Interviewer: The target is bacteriophage lambda NinG protein, from Yersinia: MINKLPNHRNCKVCKTRFKPDRVETWWCCPEHKEEYCILLYRKDRERRQKKKSVADKQLAKTQKDELKARREKLKTKPQRMAEAQAAFNKYVRLKYLGVPCISCGRYPEQKYGGTMECGHYRSRGSTPHLRFNLHNTGSQCVYCNRHLSGNVAGFRIGLIERDGLDKVQEVDSSHETRKFDIPYLIRIKTIFTKKAKMLEKRRSHFQEVAA

The starting design is a 94-residue minibinder: MTYDVFLLMEEGVSEEQIEELEEALDEVEDDDEELLEVLNEFAEKNGLKVTVFDSAEQLRDSIEAFGDVDEEAAEEAIVMAEAGEPVVIVVNER

The two are predicted to dock like this:
Amino acid sequence: MINKLPNHRNCKVCKTRFKPDRVETWWCCPEHKEEYCILLYRKDRERRQKKKSVADKQLAKTQKDELKARREKLKTKPQRMAEAQAAFNKYVRLKYLGVPCISCGRYPEQKYGGTMECGHYRSRGSTPHLRFNLHNTGSQCVYCNRHLSGNVAGFRIGLIERDGLDKVQEVDSSHETRKFDIPYLIRIKTIFTKKAKMLEKRRSHFQEVAA
Amino acid sequence: MTYDVFLLMEEGVSEEQIEELEEALDEVEDDDEELLEVLNEFAEKNGLKVTVFDSAEQLRDSIEAFGDVDEEAAEEAIVMAEAGEPVVIVVNER
């Protein structure tokens, strides 16, 4: 494309206003022609170095993505079930962070070292169809979950208070045979990982404001 | 009881308007009526419809009727409804 020759330009070296004799003249004098060529050489060198750095970063990302994809293809259904369950359980723990144990109503005390787990009202072994049902879960202390075999009577009372009797009766009477396929397990993992990250962001924001 | 809210519309609402809605929803405490009021005001302003679903089956049937929706958001809504949580759907009016 042919550009009009302007009446004036600013020299790229000294910024002095001058009248160019050609469209390509960006210098006001022969001395600044030489300096302009040096500037162009430096700009071109910097551009090439930046382009290489970007290309190297892109290659590393591609190789990492390819390795990740190979690992995903090799995962078995039990591995995908475990990942989905871990993501779901983490969401439940974050959702009820700061809430007392669903089954006993106590907060963990430091002297007993108690932590909160994702407890299941009806066990994953006996009712596998309920393993991703939020009304079958709650924040539960280690003592109730591990030493009282889940404290089922206390759990039920806590669930009635939280969710209502009708919802607990639905869980009580639920008798389905459901097989979770691999696409569903991947979807569960993705969704509950995303929801857990959102809860972590929200809590981090409140900590900054309260400080 | 806190609803999960899913925006299924693909167009017709700017990112700025969505950010304003998200800020308004962040200020709502555990009050389902206030949540629905905020959503209904947003929907009226933007030509949208707000519907609450307690059943994954009803949600699937309604999603088929909605037409062009954000498929990823629709899949997330179905999974959450299957997990037993009531969901609120915001979508373009037909």
């Amino acid at each position: 494309m042919i550009n009009k020759l302007p009446n004036h330009r600013n020299c790229k070296v000294c910024k002095t206003r001058f009248k160019p004799d050609r469209v390509e003249t960006w210098w006001c004098c022969p001395e600044h022609k030489e300096e302009y060529c040096i500037l162009l050489y430096r700009k071109d060198r910097e551009r090439r170095q930046k382009k290489k750095s970007v290309a190297d970063k892109q290659l590393a990302k591609t190789q990492k993505d390819e390795l990740k994809a190979r690992r995903e293809k090799l995962k078995t259904k039990p591995q995908r079930m475990a990942e989905a369950q871990a993501a779901f359980n983490k969401y439940v723990r974050l959702k009820y962070l700061g809430v007392p144990c669903i089954s006993c109503g106590r907060y963990p005390e430091q002297k007993y070292g108690g932590t909160m787990e994702c407890g299941h009202y009806r066990s994953r072994g006996s009712t596998p169809h309920l393993r991703f049902n939020l009304h079958n879960t709650g924040s539960q202390c280690v003592y109730c979950n591990r030493h009282l075999s889940g404290n089922v009577a206390g759990f039920r009372i806590g669930l009635i208070e939280r969710d209502g009797l009708d919802k607990v009766q639905e869980v009580d009477s639920s008798h389905e045979t459901r097989k979770f396929d691999i696409p569903y397990l991947i979807r569960i993992k993705t969704i509950f990982t995303k929801k857990a990250k959102m809860l972590e962001k929200r809590r981090s924001h409140f900590q900054e404001v309260a400080a | 009881m806190t609803y999960d809210v899913f925006l299924l519309m693909e167009e017709g609402v700017s990112e700025e308007q969505i950010e304003e809605l998200e800020e308004a929803l962040d200020e709502v405490e555990d009050d389902d009526e206030e949540l629905l009021e905020v959503l209904n005001e947003f929907a009226e302003k933007n030509g949208l419809k707000v519907t609450v679903f307690d059943s994954a089956e009803q949600l699937r049937d309604s999603i088929e009727a909605f037409g062009d929706v954000d498929e990823e958001a629709a899949e997330e809504a179905i999974v959450m409804a299957e997990a037993g949580e009531p969901v609120v759907i915001v979508v373009n009016e037909r």

Where do they meet?

Designer: All structures and binding outcomes here are computed predictions, not measurements. The binder's fourth helix lays V79, M80 and A83 across a hydrophobic patch formed by target L134, I191 and F192. Around it, binder D4, E75, E76, E82 and E85 form salt bridges with the target's lysines and arginines.

Interviewer: The first round makes the binder replacements E72D/A83N. What happens?

Designer: E72 has no lasting target contact, while A83 rests against target L134 and shares a backbone hydrogen bond with it. The pair is disfavored by the calculation. No reliable pose emerges, so crowding by the larger asparagine is only a guess.

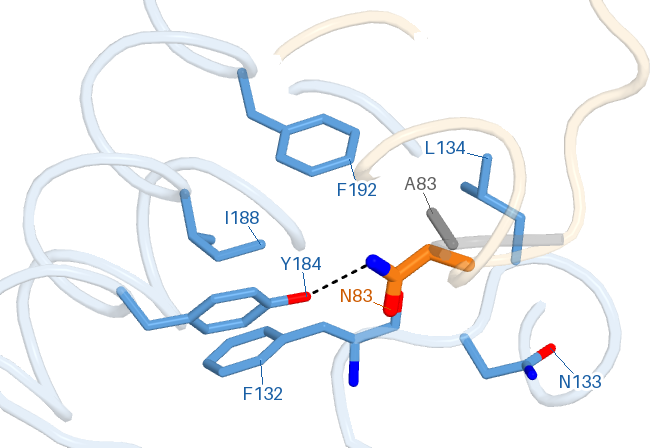
A83N beside target F132, N133, L134, Y184, I188 and F192, with the old side chain gray, the new one orange and target residues blue. Only one of the repeated predictions is pictured each time, with dashes for its possible hydrogen bonds; the description keeps to bonds found in a majority of the models.

Interviewer: What about D30G?

Designer: D30 sits in a loop and does not engage the target. The predicted effect is positive, making this the incumbent, the design that further replacements build on. Glycine makes no steady contact either; it may ease the loop's turn or reduce repulsion within an acidic stretch.

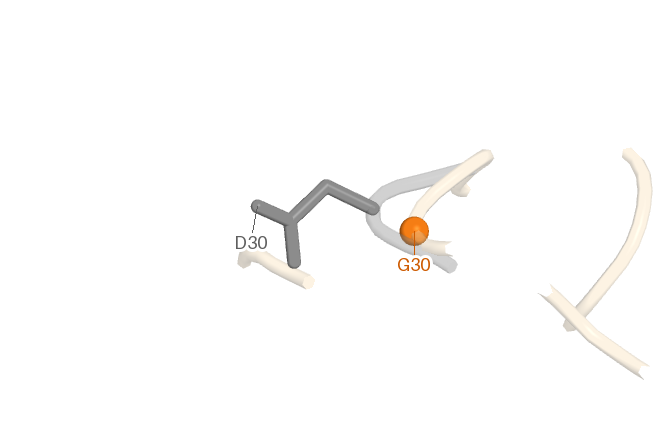
D30G, with no target residue near enough to draw.

Interviewer: And E75V/G84Y?

Designer: E75, in helix four, forms a salt bridge with target R187, and the loop backbone at G84 hydrogen-bonds to target H135. The variant is far inferior by the score and cannot be placed confidently. Valine may weaken the helix, or tyrosine may resist a turn that glycine allows.

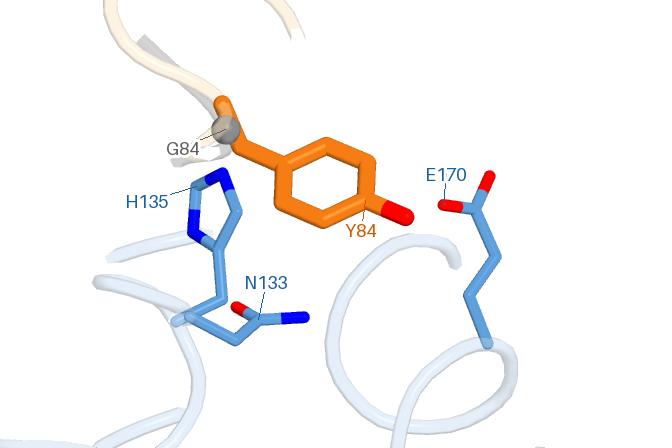
G84Y with target N133, H135 and E170.

Interviewer: How does E76D/A83R fare?

Designer: E76, also in helix four, lies against target I191 and pairs with K194 and K195; A83 meets target L134. The calculation strongly disfavors this round and gives no dependable pose. Aspartate may fall short of the lysines, and arginine may be too large for alanine's space.

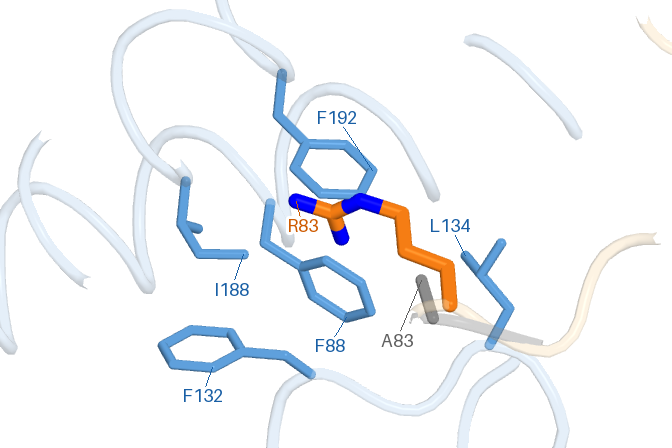
A83R, overlaid on the earlier pose, among target F88, F132, L134, I188 and F192.

Interviewer: What comes of D4S/I63E?

Designer: D4, on the first strand, pairs with target K195, while I63, in helix three, has no steady target partner. The result is superior by the score, and both replacements are kept. S4 only grazes K195, but binder D26 gains a salt bridge to target R202. That may help, though neither replacement can be credited alone.

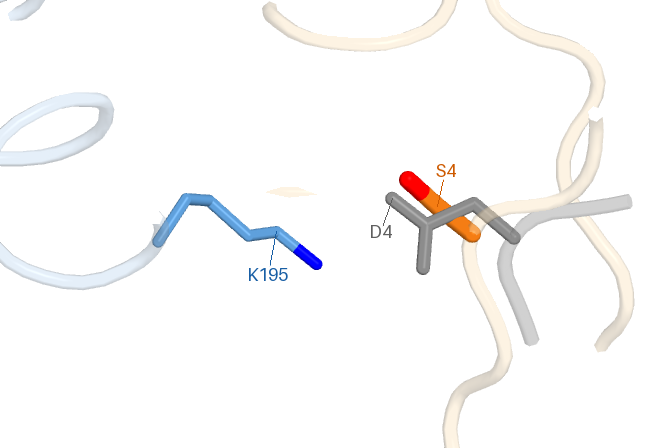
D4S beside target K195.

Interviewer: And D26W/A83Y?

Designer: D26, in helix one, holds target R202 through that bridge, packing and a backbone hydrogen bond; A83 still meets target L134. The predicted effect is strongly negative. With the pose uncertain, a lost charge pair and excess bulk at 83 are both plausible causes.

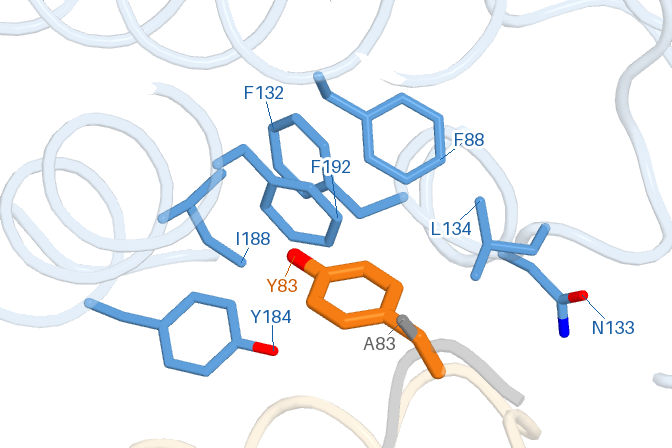
A83Y, overlaid on the earlier pose, among target F88, F132, N133, L134, Y184, I188 and F192.

Interviewer: What does M9A/T51V do?

Designer: Neither M9, in a loop, nor T51, on the second strand, keeps contact with the target. The variant is inferior by the score. The new residues also stay off the interface. Binder M80 gains packing against target I191, while D26 and E76 lose theirs against target R202 and K195, suggesting an indirect effect.

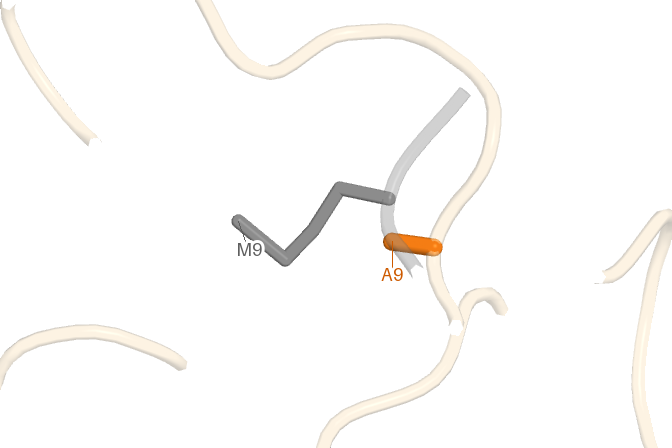
M9A, with the old binder overlaid on the new pose and no target residue nearby.

Interviewer: And M9A/N92E?

Designer: N92, like M9, is a loop residue without a regular target partner. The calculation disfavors this pair. Neither new residue engages; binder M80 again reaches target I191, and E75 stops packing against target R187. The shared M9A may be responsible, but it never appears alone.

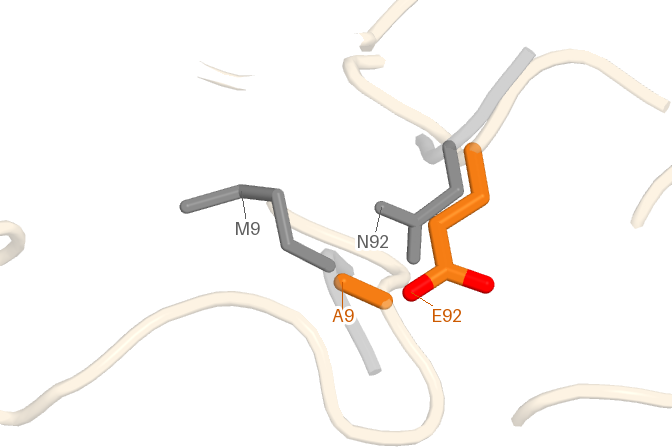
M9A/N92E, with no target residue within drawing range.

Interviewer: How about L7K/E75Q?

Designer: L7, on the first strand, makes no lasting target contact; E75 packs and pairs with target R187. This round is strongly favored by the calculation and becomes the incumbent. Q75 keeps the packing without the salt bridge, K7 stays unengaged, and the pose shifts. The binder's V5 backbone now hydrogen-bonds to target K195, and F6 settles against target I191 and K195, while E76 lets go of K195 and V79 of I191. Recruiting the strand may explain the gain, but the two replacements cannot be separated.

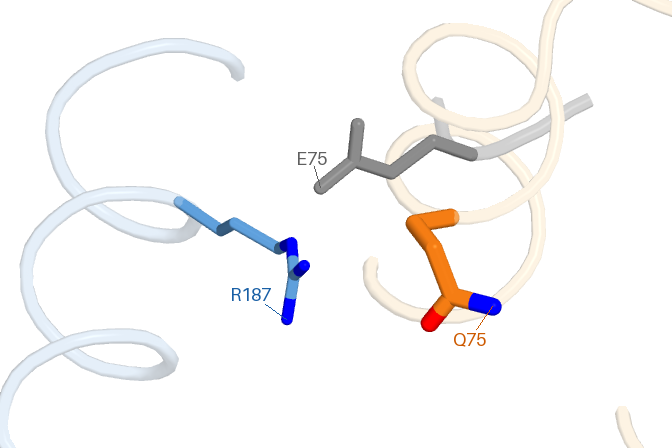
E75Q beside target R187.

Interviewer: What happens with S4Q/E72D?

Designer: S4 brushes target K195, and E72 now forms a salt bridge with target R187. The variant is far inferior by the score. Q4 adds hydrogen bonds to target Y91 and K195, but D72 loses R187, apparently being too short. Binder V5 also loses its backbone bond, and E23 its packing against target R202. The losses seem to outweigh the additions.

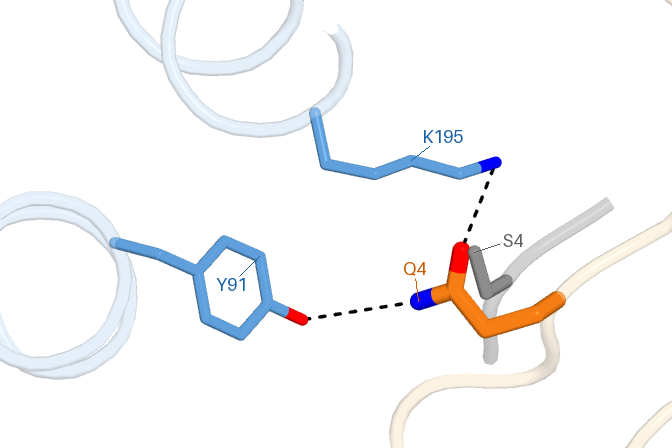
S4Q with target Y91 and K195.

Interviewer: And E22W/V79Q?

Designer: E22, in helix one, bridges target K195 and R202, while V79 nestles among target Y184, R187 and I188. The predicted effect is strongly negative, with no trustworthy pose. Removing the charge, putting a polar amide in a largely hydrophobic site, or both could account for it.

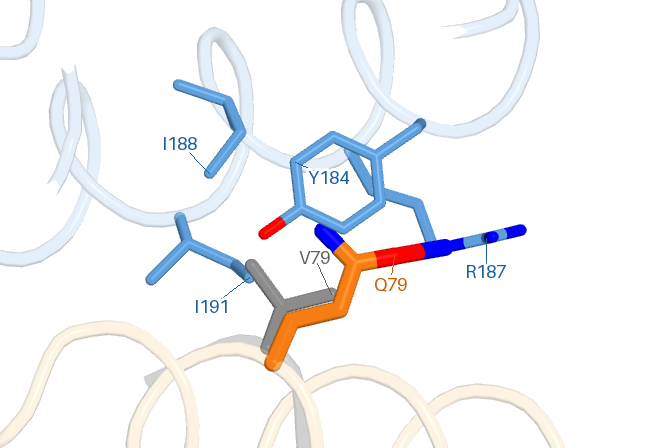
V79Q among target Y184, R187, I188 and I191.

Interviewer: What does E72D/A83N do on this incumbent?

Designer: Here E72 pairs with target R187, and A83 touches target F192 as well as L134. The calculation disfavors the pair. N83 keeps the backbone bond, packs against target F132 and hydrogen-bonds to target Y184, but gives up alanine's packing. D72 loses its bridge, and binder V79 and M80 lose some packing too. Asparagine can apparently fit, perhaps at its neighbors' expense.

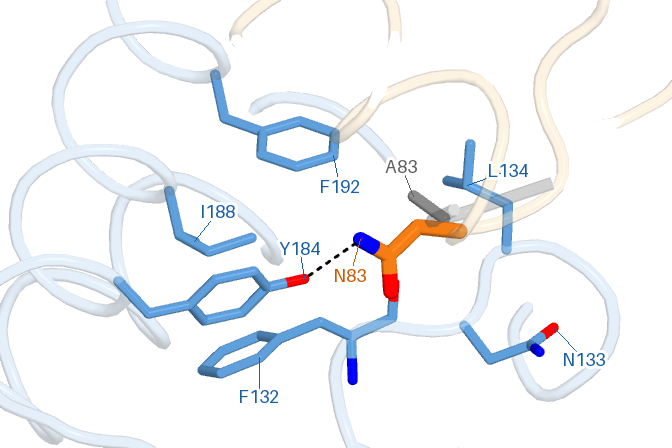
A83N among target F132, N133, L134, Y184, I188 and F192.

Interviewer: What about E85Y?

Designer: E85, in the loop after helix four, lies against target Y91 and L134, hydrogen-bonds to Y91 and pairs with target K95. The replacement is far inferior by the score, and its placement is unresolved. Tyrosine is bulkier and uncharged, so it probably cannot serve those partners as the carboxylate does.

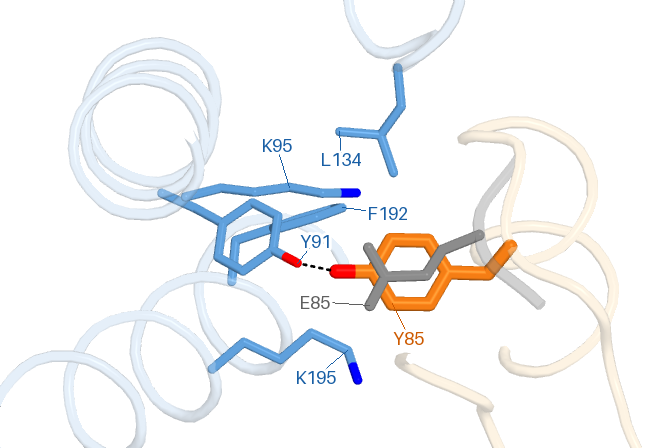
E85Y with target Y91, K95, L134, F192 and K195.

Interviewer: And E23D?

Designer: E23, in helix one, leans on target R202. The predicted effect is negative. D23 gains a salt bridge to R202, yet binder V5 and F6 both lose contact with target K195. The new pairing may draw the strand out of position.

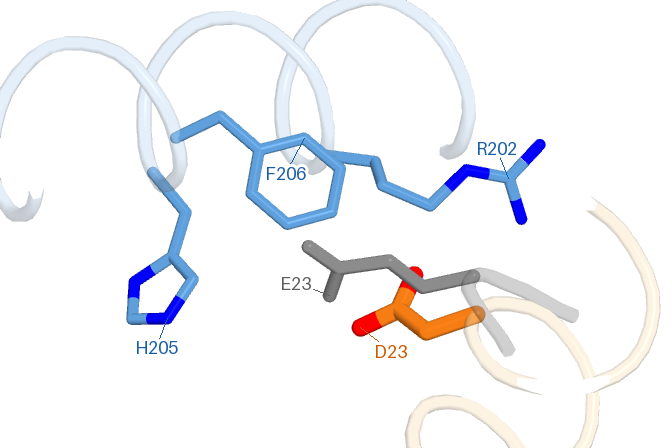
E23D beside target R202, H205 and F206.

Interviewer: How does E19D/D26G fare?

Designer: In helix one, E19 touches target M198 and pairs with K201, while D26 pairs with target R202. The predicted effect is roughly neutral, so the incumbent stays. D19 keeps M198 and switches its bridge to R202, possibly compensating for the contact lost at G26.

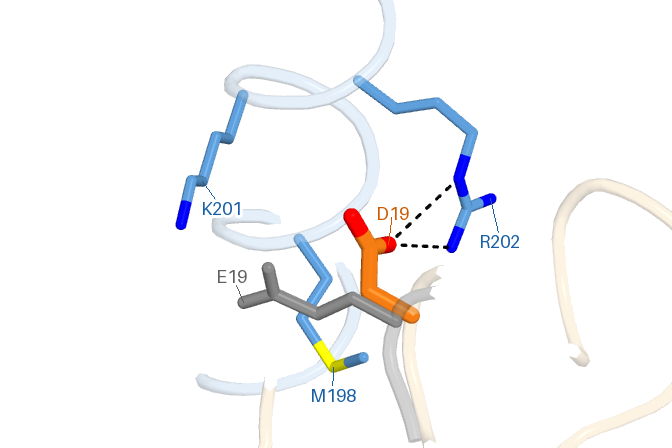
E19D with target M198, K201 and R202.

Interviewer: Which design is best overall?

Designer: The one carrying D4S/L7K/D30G/I63E/E75Q, far superior to the start by the score and with a confidently predicted interface: MTYSVFKLMEEGVSEEQIEELEEALDEVEGDDEELLEVLNEFAEKNGLKVTVFDSAEQLRDSEEAFGDVDEEAAQEAIVMAEAGEPVVIVVNER

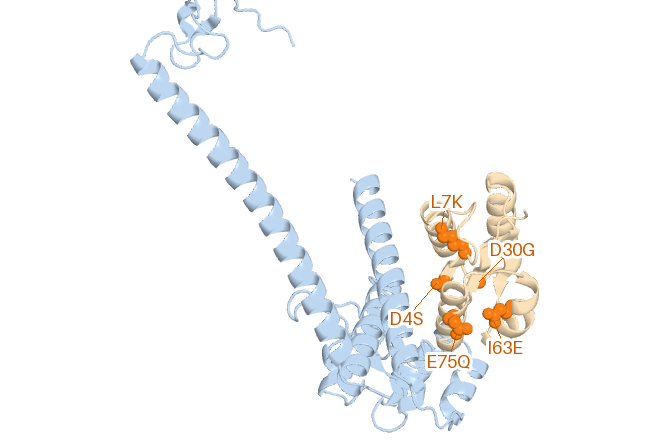
The final complex, with the target pale blue, the binder pale orange and side chains that differ from the start as orange spheres.

Interviewer: So what does this target want from a binder?

Designer: The predictions favor a hydrophobic center with an acidic rim. Binder F6, V79, M80 and a small A83 cover target L134, I188, I191 and F192, while the backbone at V5, A83 and G84 supplies hydrogen bonds. On the rim, binder E85 meets target Y91 and K95, E82 meets target R178, E72 reaches target R187 beside a neutral Q75, and the acids of helix one face target K195, K201 and R202.

The predictions disfavor tyrosine at 85 and a shorter acid at 23, each seen alone. Paired replacements argue less directly against enlarging 83 or 84, making 79 polar, and shortening 72 or 76. An added salt bridge or hydrogen bond is no guarantee of better predicted binding, especially when the binder's first strand loses its backbone bond to target K195.